A phenylalanine near the end of the chain marks this site on a phage tail assembly chaperone from Nitrosomonas. It sits on a helical surface, just ahead of a tail rich in lysine and arginine. The binder is an antibody Fv, and every structure and binding outcome here is inferred by computation, not observed.

Target sequence: MFKIEQQKTVIWPVPVSIPRDGGRITRSTFDAEFELLPQNEFTAIYQQDGGNDEDLLRRVLVGWQGVADPDGDPFDYSEERRELLIGIPYVRTALVSAYLDCSFGKAAARKN

Starting Fv: VH: QVQLQQWGAGLLKPSETLSLTCGVYGEFNGDYLYSWVRQPPGKRLEWIGEIDYDGSTNYHPSLKSRVTISLDMSKNQFSLNLTSVTAADTAVYFCARTSVTGWEEDVPWGQGTLVTVSS VL: DIQMTQSPSFVSASVGDRVTITCRASQGIEVLLAWYQQKPGKAPKLVIYAAVLRGSGVPSRFSGSGSGTEFTLTISSLQPEDFATYYCQHLGSPWSFGQGTKLEIK

Binder residues carry H: or L: for the heavy or light chain, target residues have no prefix, and numbering is sequential along each chain rather than Kabat-style. Each round makes its swaps on the incumbent, the best design so far.

We begin with L:L32I and L:V52M, which together are expected to weaken the complex greatly. In the starting design, L:Leu32 of CDR-L1 rests against Ala107 and Arg110, while L:Val52 of CDR-L2 meets Phe42, Thr43 and Tyr46. Both swaps stay hydrophobic, so shape may be the trouble, but the variant has no reliable pose to inspect. The starting design stays.

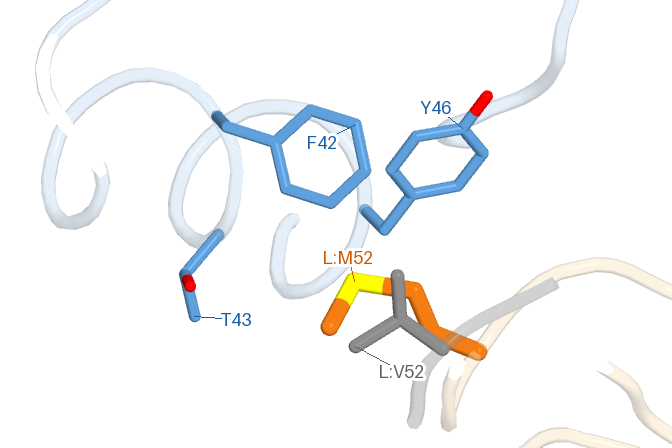
L:V52M beside Phe42, Thr43 and Tyr46, with the old side chain gray, the new one orange and target residues blue, as in all the close-ups. Throughout, dashed lines are the polar contacts of just the one model drawn; the discussion ignores those that don't recur across predictions.

Next is L:L91Q in CDR-L3, which on this prediction makes binding about the same. Leucine packs against Ala107 and glutamine only brushes it, suggesting that this packing contributes little. The swap is not kept.

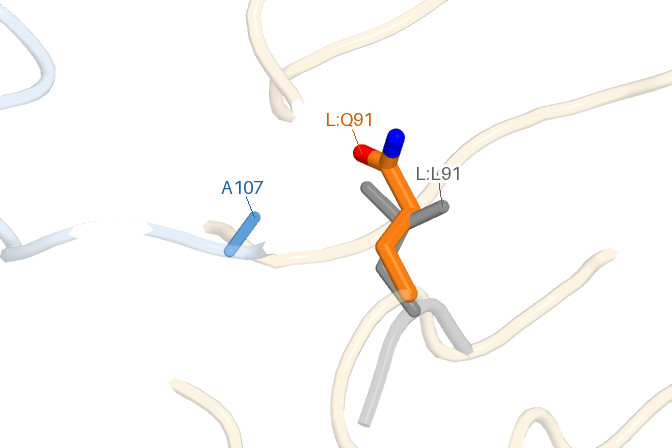
L:L91Q next to Ala107.

The H:W103E and L:L32W mutant is predicted to bind far less avidly than the incumbent. H:Trp103 of CDR-H3 lies against Leu100, Asp101 and Phe104, hydrogen-bonding to the Gly105 backbone and, through its own backbone, to Ser97. Glutamate keeps only packing on Ser97 and Leu100, and plausibly dislikes a partly hydrophobic patch beside an aspartate. L:Trp32 moves onto Phe104 and Lys106. The pose shifts, gaining a salt bridge from H:Asp52 to Lys111 but losing the one from L:Glu30 to Arg110. We keep neither swap.

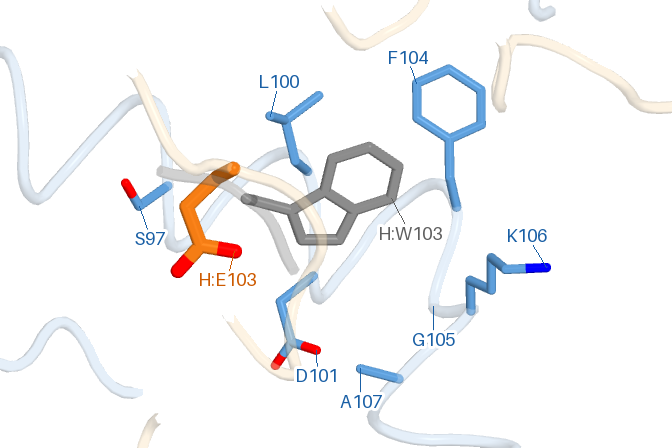
H:W103E among Ser97, Leu100, Asp101 and Phe104.

If H:S99T and L:L32F are made, the model has the binder holding the target better. Position H:99 in CDR-H3 makes no lasting contact with either side chain. L:Phe32 retains Ala107 and Arg110 and also reaches Phe104. That aromatic pairing is an attractive explanation, though the swaps are not tested apart. This becomes the incumbent.

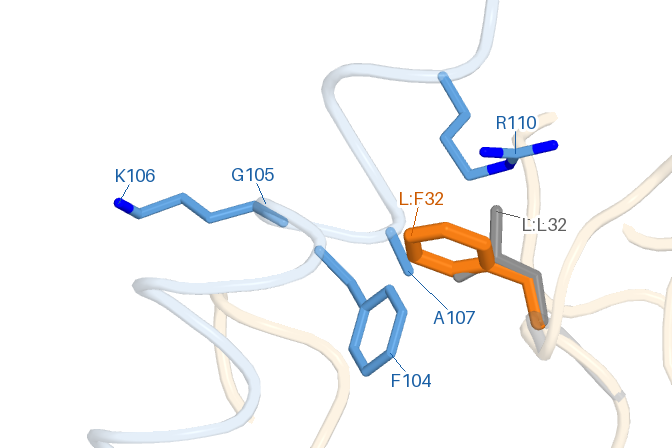
L:L32F with Phe104, Ala107 and Arg110.

For the variant with H:Y32T and L:A50V, predicted affinity falls. H:Tyr32 in CDR-H1 grazes Arg27, which threonine no longer does. Valine at L:50 in CDR-L2 adds Phe42 to alanine's contact with Leu100, but the pose moves, breaking the H:Asp31 salt bridge to Arg27 and the H:Thr101 backbone bond to Ala107. The extra bulk may act as a wedge. The incumbent stands.

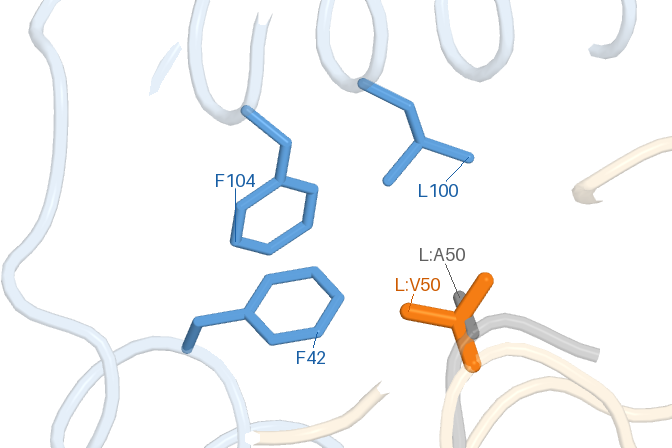
L:A50V near Phe42, Leu100 and Phe104.

After H:N58F and L:I29L, the binder is expected to hold on more loosely. Phenylalanine in CDR-H2 reaches Lys111, where asparagine had no stable partner, while L:29 in CDR-L1 loses its faint contact with Arg110. These small changes do not explain the decline, and both swaps are dropped.

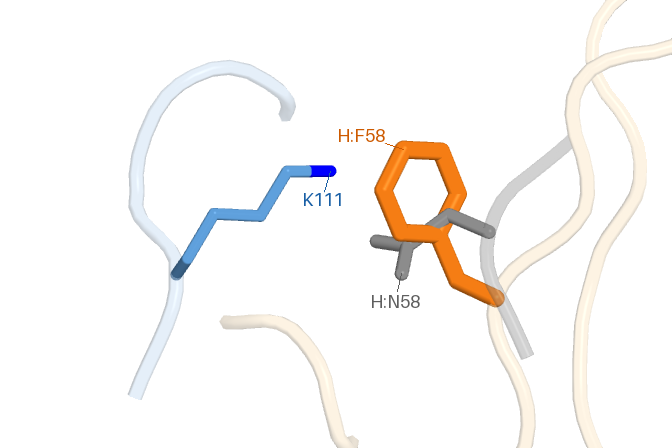
H:N58F beside Lys111.

Combining H:Y34W with L:L91Q is expected to strengthen the complex. Neither residue at H:34 in CDR-H1 steadily touches the target, and L:Gln91 again only skims Ala107. The gains lie elsewhere: H:Thr101 adds a backbone bond to Ala108, H:Trp103 packs against Ala107, and L:His90 against Arg110. Since L:L91Q alone was neutral in an earlier background, I suspect the tryptophan, or the pair, reshapes the loops. Both are carried forward.

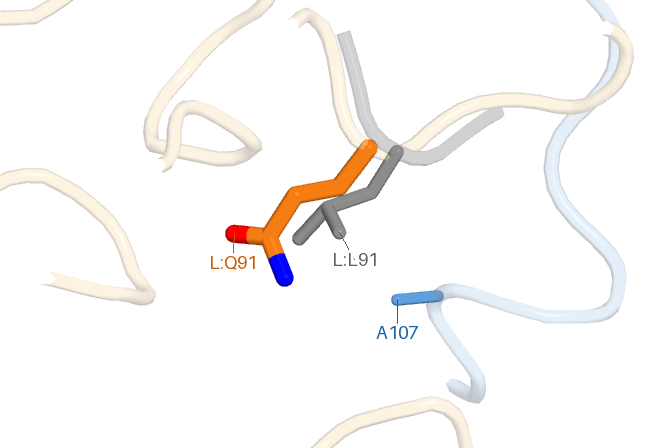
L:L91Q and Ala107.

L:V31I with L:Q91R would, on this prediction, make binding much weaker. Isoleucine in CDR-L1 meets Gln39, Phe42 and Phe104 just as valine does. Arginine merely brushes Ala107 and Ala108, while neighbouring L:His90 loses its hydrogen bond and packing with Arg110. A positive charge may be unwelcome near this basic tail, although the isoleucine could also be responsible. Neither is retained.

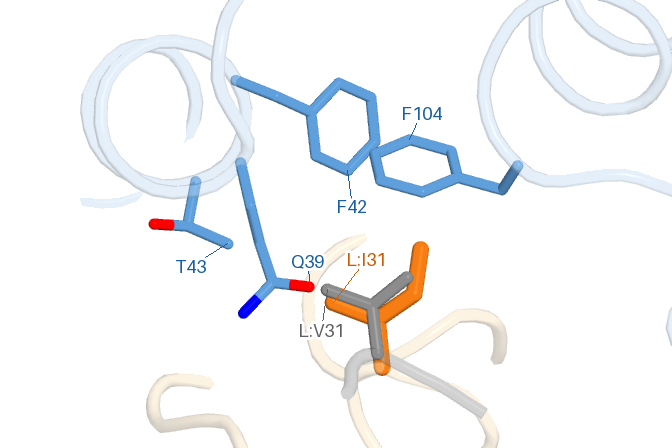
L:V31I against Gln39, Phe42, Thr43 and Phe104.

The H:T101I mutant should, by the model, bind less avidly than the incumbent. This CDR-H3 threonine packs against Lys106 and pairs backbone to backbone with Ala107 and Ala108. Isoleucine loses that pairing and makes only glancing contacts. Main-chain bonds need close approach, which the larger, nonpolar side chain probably hinders. Threonine stays.

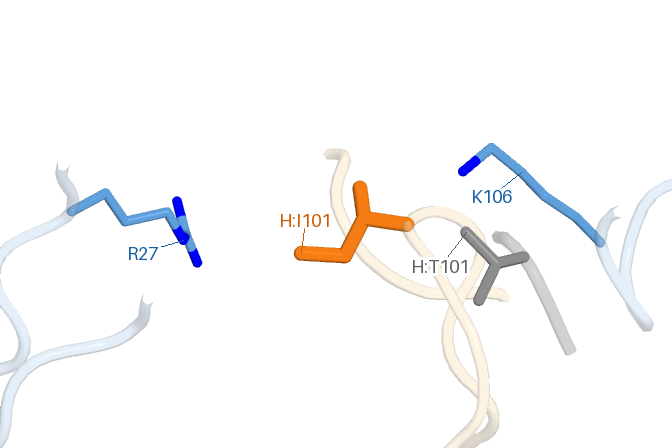
H:T101I with Arg27 and Lys106, the old binder superposed on the new pose.

If H:W103F is made, the binder is predicted to bind far worse. Phenylalanine finds Leu100 and Phe104, but the hydrogen bonds to Ser97 and Gly105 disappear, the pose shifts, and H:Thr101 loses its backbone pairing. This single swap suggests that aromaticity is not enough, and that the indole's size and NH donor help seat the loop. Tryptophan stays.

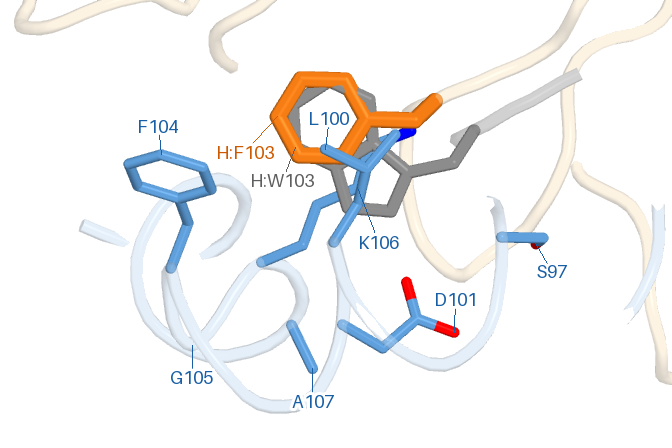
H:W103F among Ser97, Leu100, Asp101, Phe104 and Gly105.

With H:V100D and L:H90Q, computed affinity drops sharply. H:Val100 in CDR-H3 lightly touches Lys106 and Ala108, and aspartate keeps only the former, without forming a salt bridge. L:His90 in CDR-L3 hydrogen-bonds to Arg110 and packs against it and Asn112, whereas glutamine just grazes Asn112. The bonds from H:Thr101 to Ala108 and H:Trp103 to Gly105 also go, so both loops seem disturbed. The incumbent is unchanged.

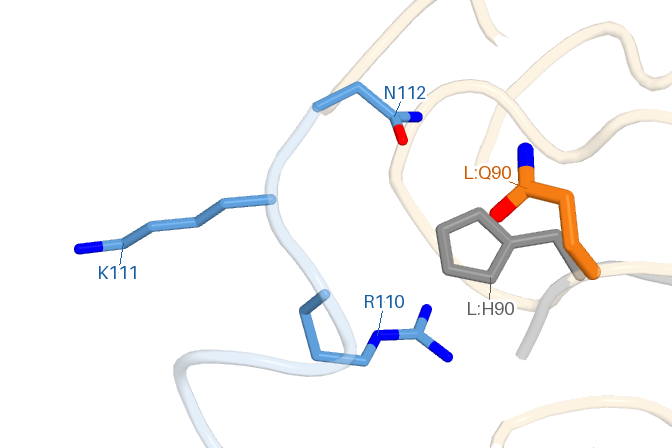
L:H90Q by Arg110, Lys111 and Asn112.

After H:E27Y and L:E30Q, the modelled hold is much looser. Each swap removes a salt bridge: H:Glu27 in CDR-H1 pairs with Arg27, and L:Glu30 in CDR-L1 with Arg110. Tyrosine preserves only the packing on Ile25, and glutamine is left with faint contacts. Lost charge pairing is the likely cause, though we cannot apportion it. The glutamates stay.

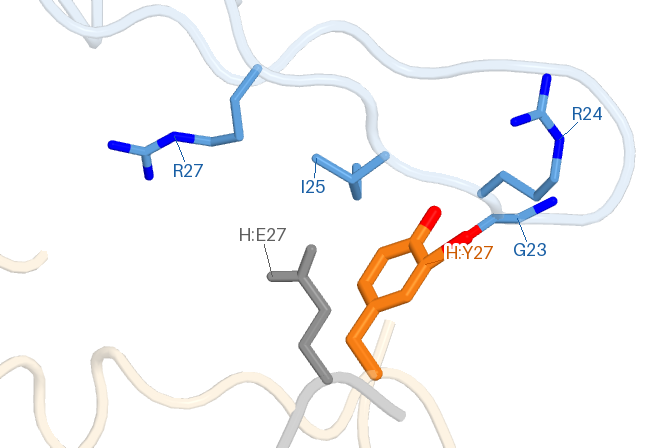
H:E27Y near Ile25 and Arg27.

H:E105N, in CDR-H3, is expected to strengthen the complex. Glutamate hydrogen-bonds to Thr93 and packs against it, while asparagine hardly reaches it, so the contacts do not account for the gain. Perhaps a carboxylate costs more to desolvate here than its bond repays. The asparagine joins the incumbent.

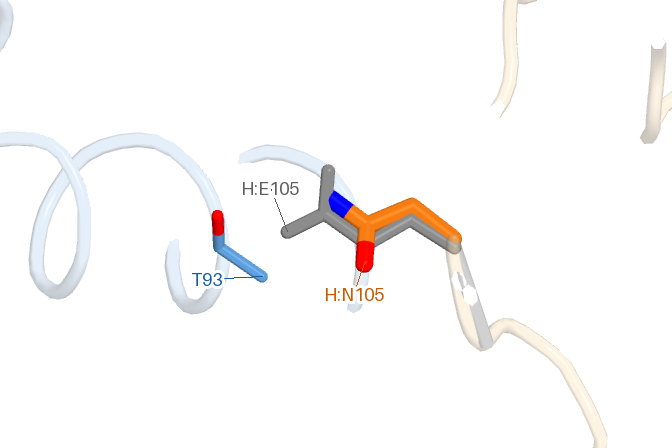
H:E105N next to Thr93.

On this prediction, L:S93D would make binding weaker. L:Ser93 in CDR-L3 bonds backbone to backbone with Arg110 and Asn112, but aspartate only brushes Ala109. Arg110 also loses its L:Glu30 salt bridge and L:Phe32 packing. An acid looks sensible beside a basic tail, yet here it appears to upset the main-chain fit. Serine is retained.

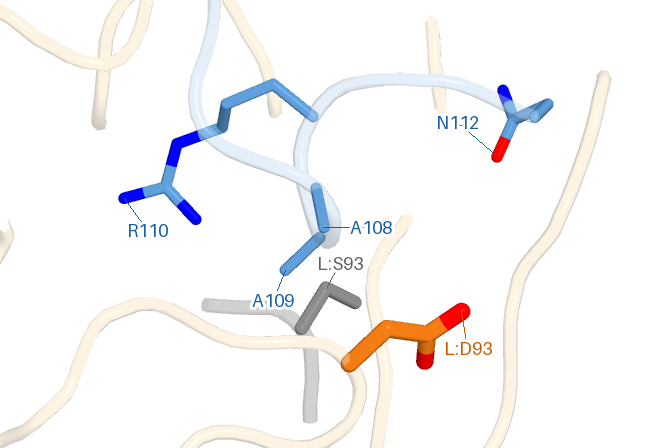
L:S93D with Ala109, Arg110 and Asn112.

The H:G102I and L:G92W mutant is expected to bind far less avidly. The CDR-H3 glycine lies lightly against Ala107 and Ala108, and the CDR-L3 glycine against Arg110 and Asn112. Their replacements only graze Ser97 and Ala109, respectively, while the H:Asp31 salt bridge and the H:Thr101 bond to Ala107 vanish. These turns may lack room for bulk or need glycine's flexibility. We keep both glycines.

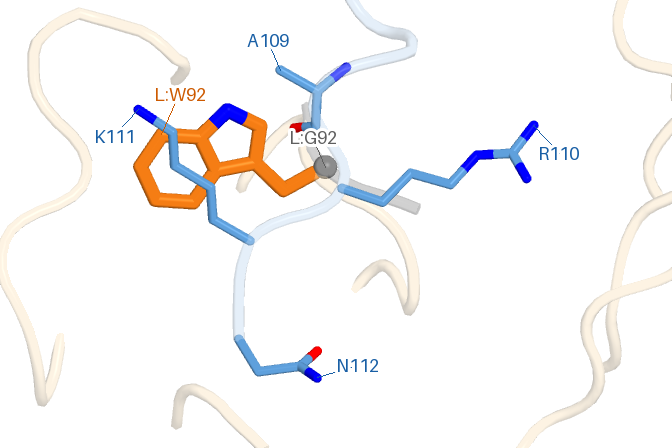
L:G92W alongside Ala109, Arg110 and Asn112.

If H:W103Y and L:E30S are made, predicted binding is much worse. No trustworthy pose emerges, so the new contacts are unknown. The pair gives up both the indole that bonds to Gly105 and the carboxylate that pairs with Arg110, and tyrosine's hydroxyl is unlikely to stand where the indole NH does. The incumbent holds.

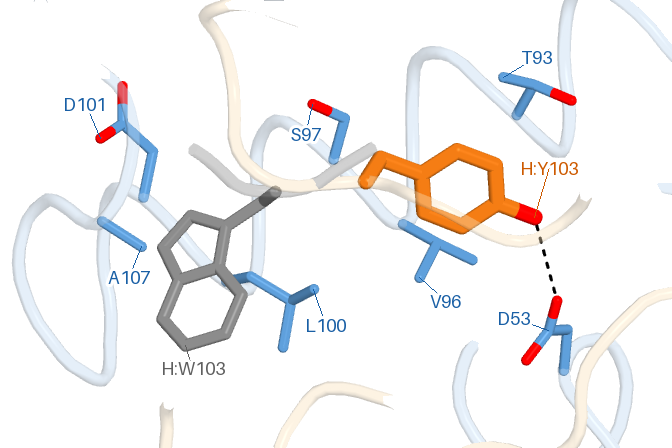
H:W103Y among Ser97, Leu100, Asp101 and Ala107.

For H:D31T with L:F32M, modelled affinity is greatly reduced. Threonine in CDR-H1 still touches Arg27 but cannot replace aspartate's salt bridge. Methionine keeps Ala107 and Arg110 but, like the original leucine, misses Phe104, and L:His90 loses its bond to Arg110. Either swap could be costly, and neither is adopted.

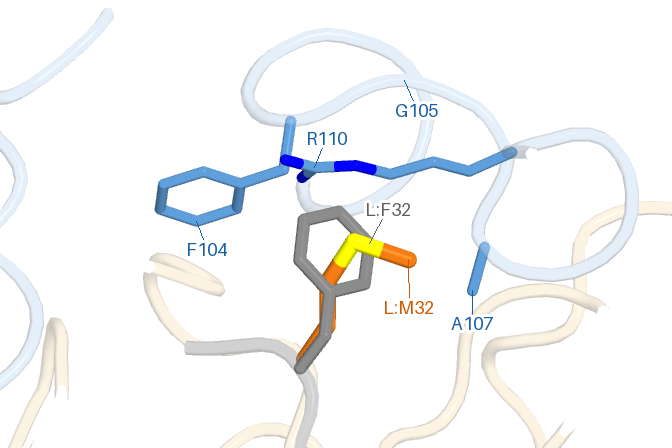
L:F32M with Phe104, Ala107 and Arg110.

After L:V52S and L:P94N, the binder is predicted to hold on far more loosely, with no dependable pose. Serine offers little of the nonpolar surface that valine presents to Phe42, Thr43 and Tyr46. L:Pro94 in CDR-L3 packs against Asn112 and bonds to it through the backbone, an arrangement its rigid ring may support. Both swaps are discarded.

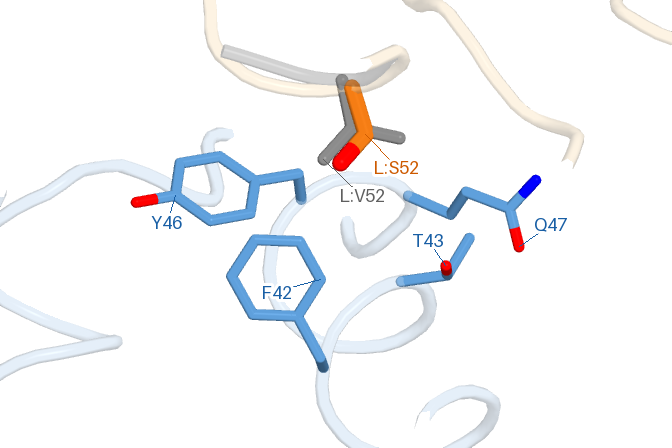
L:V52S facing Phe42, Thr43, Tyr46 and Gln47.

The best design overall therefore carries H:Y34W, H:S99T, H:E105N, L:L32F and L:L91Q. It is predicted to bind far better than the start, with a confidently modelled interface.

Final Fv: VH: QVQLQQWGAGLLKPSETLSLTCGVYGEFNGDYLWSWVRQPPGKRLEWIGEIDYDGSTNYHPSLKSRVTISLDMSKNQFSLNLTSVTAADTAVYFCARTTVTGWENDVPWGQGTLVTVSS VL: DIQMTQSPSFVSASVGDRVTITCRASQGIEVFLAWYQQKPGKAPKLVIYAAVLRGSGVPSRFSGSGSGTEFTLTISSLQPEDFATYYCQHQGSPWSFGQGTKLEIK

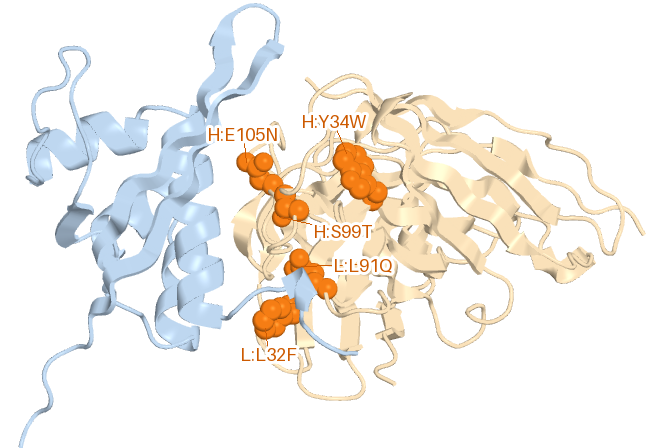
The final complex, with the target pale blue, the binder pale orange and the side chains changed from the start as orange spheres.

For this target, the predictions favor tryptophan at H:103, lying over Leu100 and Asp101 and bonding to Gly105, and the small polar H:Thr101 and L:Ser93, whose backbones pair with the target's tail. Those preferences rest on single swaps, as does the one for neutral asparagine over glutamate at H:105.

Paired swaps give less certain support to the rest: acids at H:27 and H:31 for Arg27, an acid at L:30 and histidine at L:90 for Arg110, and phenylalanine at L:32 to reach Phe104. Compact hydrophobic residues at L:31, L:50 and L:52 suit the helical face around Phe42 and Leu100, and tryptophan at H:34 may help from behind the interface. The models argue against bulk at H:102 and L:92, arginine at L:91, losing L:Pro94, and any added contact that comes at the expense of the backbone pairing from Ala107 to Asn112.